The target is a bacterial glycolate utilization protein.

Target sequence: MTIKLDMAQAMIEKARAHAVTIGLAINIAVVDGGGHLVAFARMDGSILGSIEIALAKAKTSVLFNGPSENLWEFCKPGGAAPATEYTNGGLIPYAGGLPMHDDSGTLIGAIGVSGGMPVQDGEVARIALGKETR

Starting nanobody binder, numbered sequentially along the chain: QVQLQESGGGLVQPGGSLRLSCAASGSTSSIRSMGWYRQAPGKQRELVAAILTGGDTAYADSVKGRFTISRDNAKNTVYLQMNSLKPEDTAVYYCTALTSIGYIRYWGQGTQVTVSS

The two are predicted to dock like this:
């Protein structure tokens, strides 16, 4: 099963709407299980540099089957896997990327959010997937 | 630092319209988002509509197509045009503003909207 366009667009709208309520203009990317782009939105006034960051957060999440911030422990100074973030065309080891699984637990894609502080980007991503904010 | 003054609530029949206003004063240059939440008796406060200073808007599903949020930047005022009102829209409506510094959310005093025949 792969993520379909209608599902991706619905998640993007949830992310956009939440961003408005918290005062953020963001970039939102949804990729399929292979890391290929399915849908993308750029909110008016978002930081242009976060376009590629949103894409890379989604890519990081799907390729490592986990939240994008989980990579930091491995690639940080003194971590066990330095320079990992330079692989795969560039990865982002901080919050804002989340993987998506179907009901059977199969990885089907990921969302990437960028434009605010990483903790805010992560909050928006969780809301887009229907998860509670922490 | 930010004060919100609401107006426009009242009693209206089903299918009717009301327009809420909320004027912001004080440190208004730091406002990033303004909006409206509502709370019916026994229910949690819920989003109705929000607007960024740049104009982007968001609505709760239950009000899409019926309510319109708008902003007069010169007056630091937001409006909620409520059309095709239903009994389930009955609630206290609160204006809110979110500032960039400290992410502080300010609330108005609330204005009652009652939709009944």
């Amino acid at each position: 099963m792969t993520i379909k366009l209608d599902m991706a667009q619905a998640m993007i709208e949830k992310a956009r709407a939440h961003a408005v309520t918290i005062g953020l203009a963001i970039n939102i990317a949804v990729v399929d299980g292979g890391g290929h782009l399915v849908a993308f939105a750029r909110m008016d006034g978002s930081i242009l540099g976060s376009i590629e960051i949103a894409l890379a957060k989604a890519k990081t999440s799907v390729l490592f089957n986990g939240p994008s911030e989980n990579l930091w422990e491995f690639c940080k100074p003194g971590g066990a896997a330095p320079a990992t973030e330079y692989t795969n065309g560039g990865l982002i080891p901080y919050a804002g990327g989340l993987p998506m699984h179907d009901d059977s637990g199969t990885l089907i894609g990921a969302i990437g959010v960028s434009g605010g502080m990483p903790v805010q980007d992560g909050e928006v991503a969780r809301i887009a997937l229907g998860k509670e904010t922490r | 630092q930010v004060q919100l003054q609401e107006s426009g609530g009242g009693l209206v029949q089903p299918g009717g319209s009301l327009r809420l206003s909320c004027a912001a004063s004080g440190s208004t240059s730091s406002i990033r988002s303004m909006g409206w939440y509502r709370q019916a008796p026994g229910k949690q406060r819920e989003l109705v509509a929000a607007i960024l200073t740049g104009g982007d808007t968001a609505y709760a599903d239950s009000v899409k197509g019926r309510f319109t949020i708008s902003r007069d930047n010169a007056k630091n005022t937001v409006y909620l045009q409520m059309n095709s009102l239903k009994p389930e829209d009955t609630a206290v409506y609160y204006c809110t503003a979110l500032t960039s510094i400290g992410y502080i959310r300010y609330w108005g005093q609330g204005t009652q909207v009652t939709v009944s025949s």

All structures and binding outcomes here are predicted, and none has been measured.

Carrying the CDR2 swap L52N, the binder in trial 1 is predicted to bind better than the starting design. Leu52 rests against target Val20 and Gly23, whereas the polar Asn52 only grazes them and Leu24. Binder Ser33 gains a hydrogen bond to the target Thr21 backbone, but binder Asp56 loses its salt bridge to target Arg16 and approaches the like-charged Asp44. These mixed changes do not clearly explain the gain. This variant becomes the current lead.

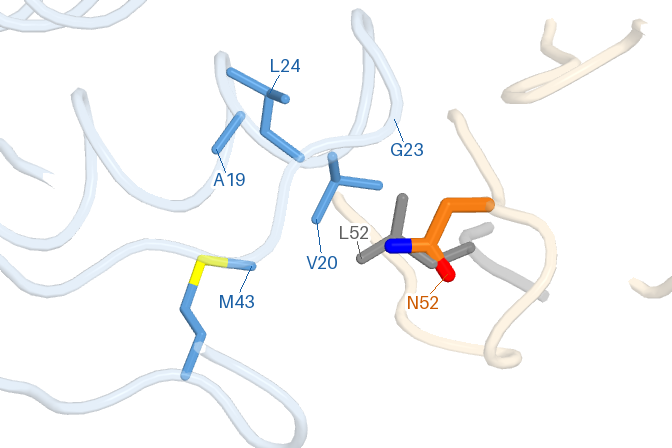
L52N near target Val20, Gly23 and Leu24, with the old side chain gray, the new one orange and target residues blue. Only one of the repeated predictions is pictured each time, with dashes for its possible hydrogen bonds; the description keeps to bonds found in a majority of the models.

As a result of G54S and Y103R in trial 2, predicted affinity rises. In CDR2, Ser54 brushes target Asp44 and Gly45, where glycine had no steady contact. In CDR3, Tyr103 lay against target Ile22 and hydrogen-bonded to Glu123, while Arg103 only skims Ile22 and Gln120. Neither swap can be credited alone, and both are carried forward.

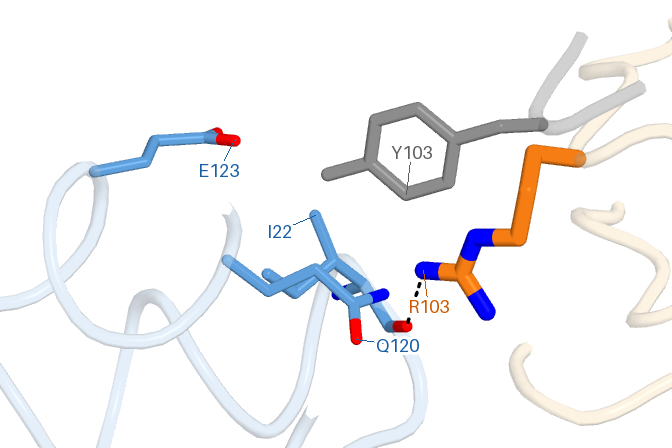
Y103R near target Ile22, Gln120 and Glu123.

The predicted outcome of trial 3, S33F with L98Y, is a large loss against the current lead. The variant has no reliable binding pose. In the lead, Ser33 of CDR1 hydrogen-bonds to the backbone of target Val20 and Thr21, which phenylalanine's side chain cannot do. Tyrosine may also crowd the spot where Leu98 of CDR3 meets target Ile22.

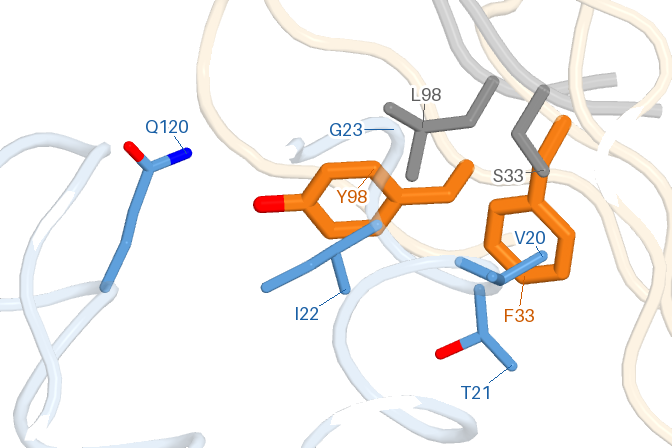
S33F and L98Y near target Val20, Thr21 and Ile22.

Trial 4 combines S33F, N52Y and L98F, and the computed effect is strongly unfavorable. Again the binder cannot be placed with confidence. Rings replace side chains lying close to target Val20, Thr21 and Ile22, so crowding or the loss of binder Ser33's hydrogen bonding could be responsible.

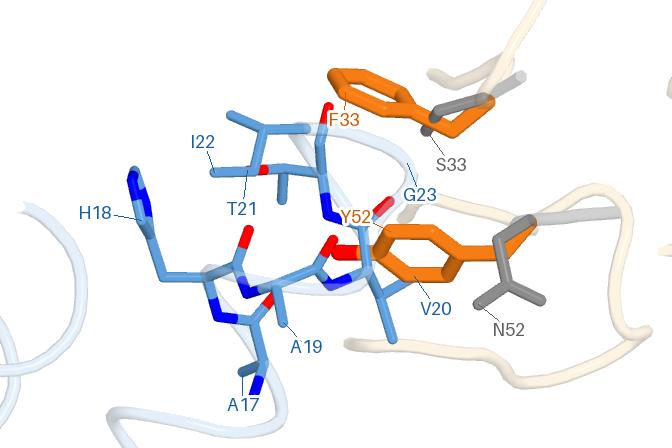
S33F and N52Y, laid onto the earlier design's pose, near target Val20, Thr21 and Gly23.

For predicted binding, the CDR2 swaps S54Y, D56L and A58Q in trial 5 are highly detrimental. No dependable pose emerges. Although leucine removes a like charge near target Asp44, tyrosine adds bulk beside that residue, and glutamine may not fit where binder Ala58 sits against the helical target residues Ala17 and Val20.

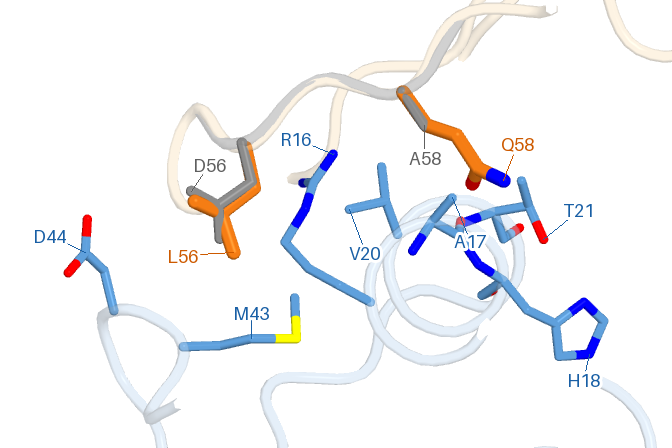
A58Q and D56L, laid onto the earlier design's pose, near target Arg16, Ala17, Val20 and Asp44.

With S33N and N52L, the binder in trial 6 improves on the current lead in predicted binding. Asn33 keeps serine's hydrogen bonds to the target Val20 and Thr21 backbone and also reaches Gly23. The restored Leu52 settles against target Val20 and Gly23, and binder Asp56 again pairs with target Arg16. Because removing Leu52 was favorable in trial 1, its value may depend on its neighbors. Both swaps are kept.

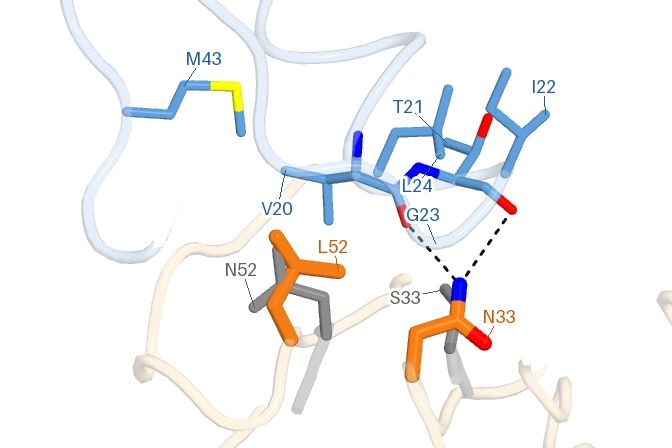
S33N and N52L near target Val20, Thr21 and Gly23.

Following L52W, S54K and D56Y in trial 7, expected affinity drops sharply. The pose is too uncertain to interpret. Lysine could in principle complement target Asp44, which binder Ser54 contacts, but the variant also removes the carboxylate that pairs with target Arg16 and puts a large indole where leucine meets target Val20.

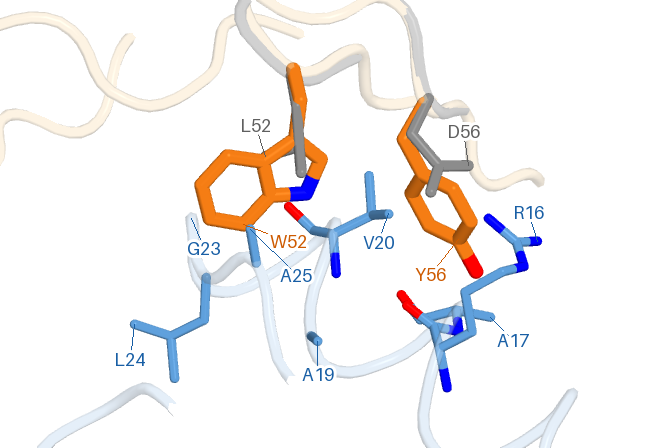
L52W and D56Y, laid onto the earlier design's pose, near target Arg16, Val20 and Gly23.

The modelled result for T57V in trial 8 is a wash. This CDR2 position hydrogen-bonds to target Arg16 through its own backbone, which valine does equally, so the threonine hydroxyl appears dispensable. The current lead is retained.

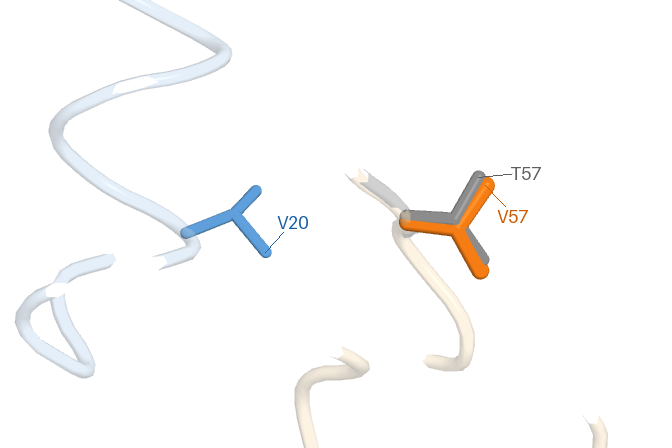
T57V near target Val20.

Trial 9 pairs I101P with R103Y in CDR3, and the predicted effect is neutral. Neither isoleucine nor proline at binder position 101 steadily contacts the target. Arg103 lies along target Gln120, and Tyr103 covers Leu24 as well, without evident benefit. The pair is not adopted.

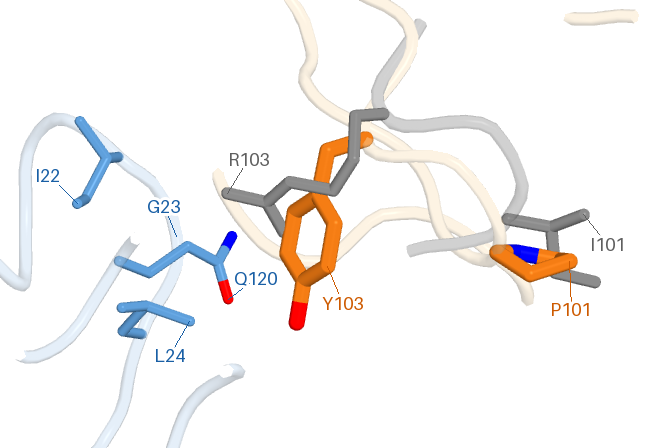
R103Y and I101P near target Leu24 and Gln120.

For binding to the target, L52F with R105S in trial 10 is predicted to be very harmful. No convincing pose is found. Serine is probably too short to replace the hydrogen bond from Arg105 of CDR3 to the target Thr21 backbone, and phenylalanine may fit poorly against target Val20 and Gly23. Their effects cannot be separated.

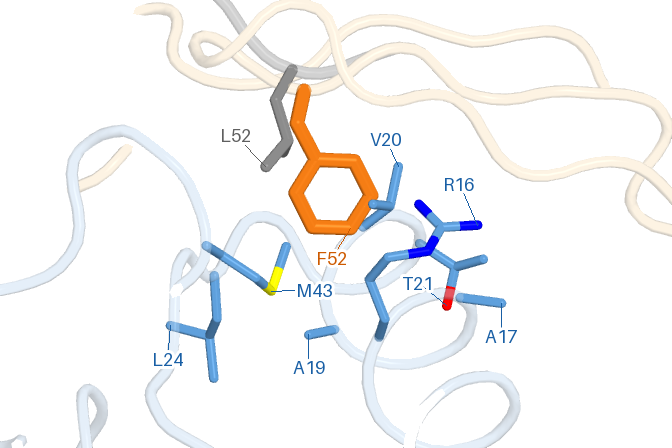
L52F, laid onto the earlier design's pose, near target Val20 and Leu24.

Bearing A50L and L98E, the binder in trial 11 is expected to bind far worse than the current lead. Its placement is unresolved. Ala50 of CDR2 lightly contacts target Val20 and Thr21, perhaps with little room for leucine, while glutamate brings a charge to the nonpolar contact between binder Leu98 and target Ile22.

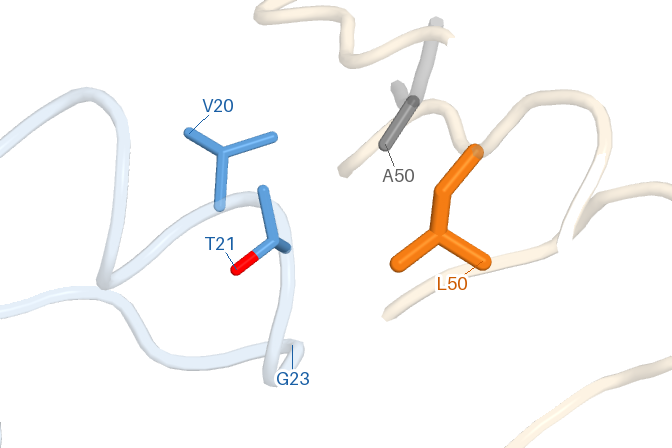
A50L near target Val20, Thr21 and Gly23.

As a result of D56Y alone in trial 12, much predicted affinity is lost. Asp56 contacts target Val20 and forms a salt bridge with Arg16. Tyr56 instead lies against target Met43 and Asp44, hydrogen-bonding to the latter's side chain and backbone. Trading the helix for this loop seems a poor exchange, although trial 1 improved without the salt bridge, so its loss is probably not the whole explanation.

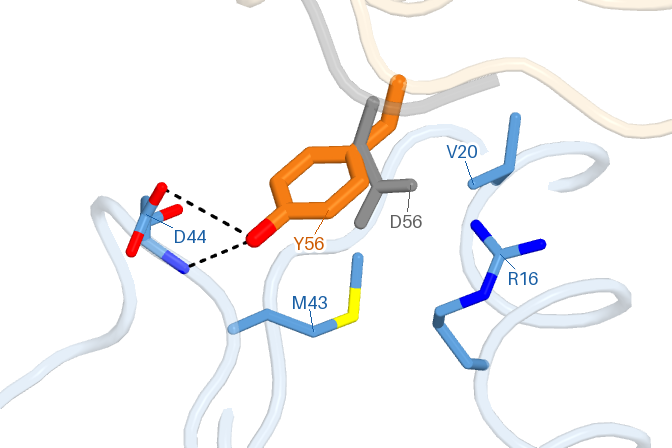
D56Y near target Arg16, Val20, Met43 and Asp44.

The computed outcome for I51L with T57Y in trial 13 is a large loss. Binder position 51 still grazes target Val20, position 57 keeps its backbone bond to target Arg16, and binder Ser54 even gains a bond to the target Asp44 backbone. The contacts do not explain the result, which may reflect strain within CDR2.

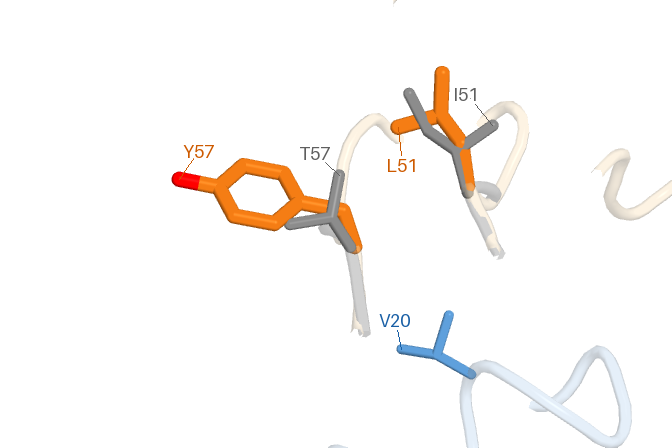
T57Y and I51L near target Val20.

Trial 14 tests L98V with R103Y, and the effect on predicted binding is neutral. The shorter Val98 only brushes target Thr21 and Ile22, loosening leucine's contact with Ile22, while Tyr103 again adds target Leu24 to Gln120. The current lead stays.

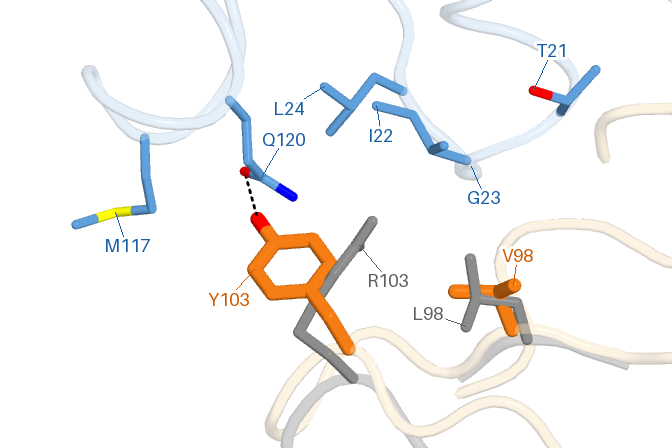
R103Y and L98V near target Ile22, Leu24 and Gln120.

For predicted binding, L98V, I101P and R103Y together in trial 15 are beneficial. Val98 grazes target Ile22, Tyr103 lies against target Leu24 and Gln120, and binder Ala50 closes on target Val20. Pro101 has no steady target contact, but may stiffen CDR3 in a shape that suits the other swaps. Since the pairs in trials 9 and 14 were neutral, the gain appears to belong to the combination, which becomes the current lead.

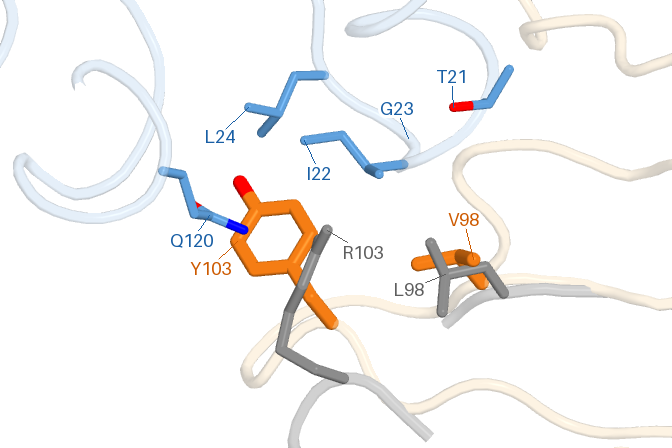
R103Y and L98V near target Ile22, Leu24 and Gln120.

Carrying A58M and V98W, the binder in trial 16 is greatly impaired in predicted binding. Met58 extends alanine's contact with target Ala17 and Val20 to Thr21, and Trp98 presses on target Ile22 and hydrogen-bonds to the Thr21 backbone. However, binder Arg105 loses its own bond to that backbone and binder Tyr103 leaves target Leu24, suggesting that the added bulk displaces useful contacts.

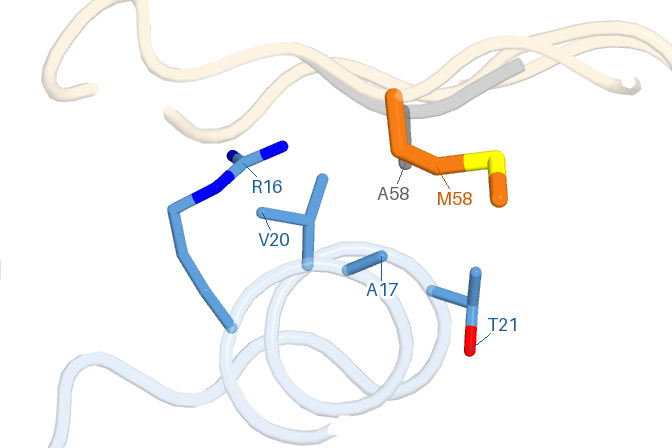
A58M near target Ala17, Val20 and Thr21.

The best design is that of trial 15. It differs from the start by S33N, G54S, L98V and I101P, has a confidently modelled interface, and is predicted to bind far better.

Final sequence: QVQLQESGGGLVQPGGSLRLSCAASGSTSSIRNMGWYRQAPGKQRELVAAILTSGDTAYADSVKGRFTISRDNAKNTVYLQMNSLKPEDTAVYYCTAVTSPGYIRYWGQGTQVTVSS

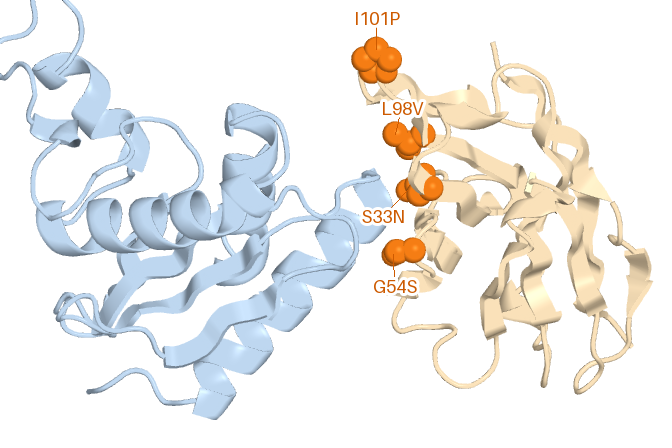
The final complex, with the target pale blue, the binder pale orange and side chains that differ from the start as orange spheres.

The predictions favor a binder that fits closely around the target helix from Arg16 to Ile22 and the loop that follows. Exposed target backbone at Val20, Thr21 and Gly23 takes hydrogen-bonding side chains, supplied by binder Arg32, Asn33 and Arg105. The target surface at Ala17, Val20 and Thr21 suits small or aliphatic residues, here binder Leu47, Ala50, Leu52 and Ala58, although asparagine also serves at 52. Target Arg16 pairs with binder Asp56 and the backbone of position 57, where threonine or valine is accepted. Binder Ser54 meets target Asp44, and binder Tyr103 covers target Leu24 and Gln120, favored in company with Val98 and Pro101.

The predictions disfavor added bulk at this close fit. Every variant with an aromatic residue at binder position 33, 52, 54, 56, 57 or 98 fares much worse, as do those enlarging Ala50 or Ala58, placing a charge at 98 or shortening Arg105. Among these swaps only D56Y is tested alone, so the others are cautions drawn from combinations.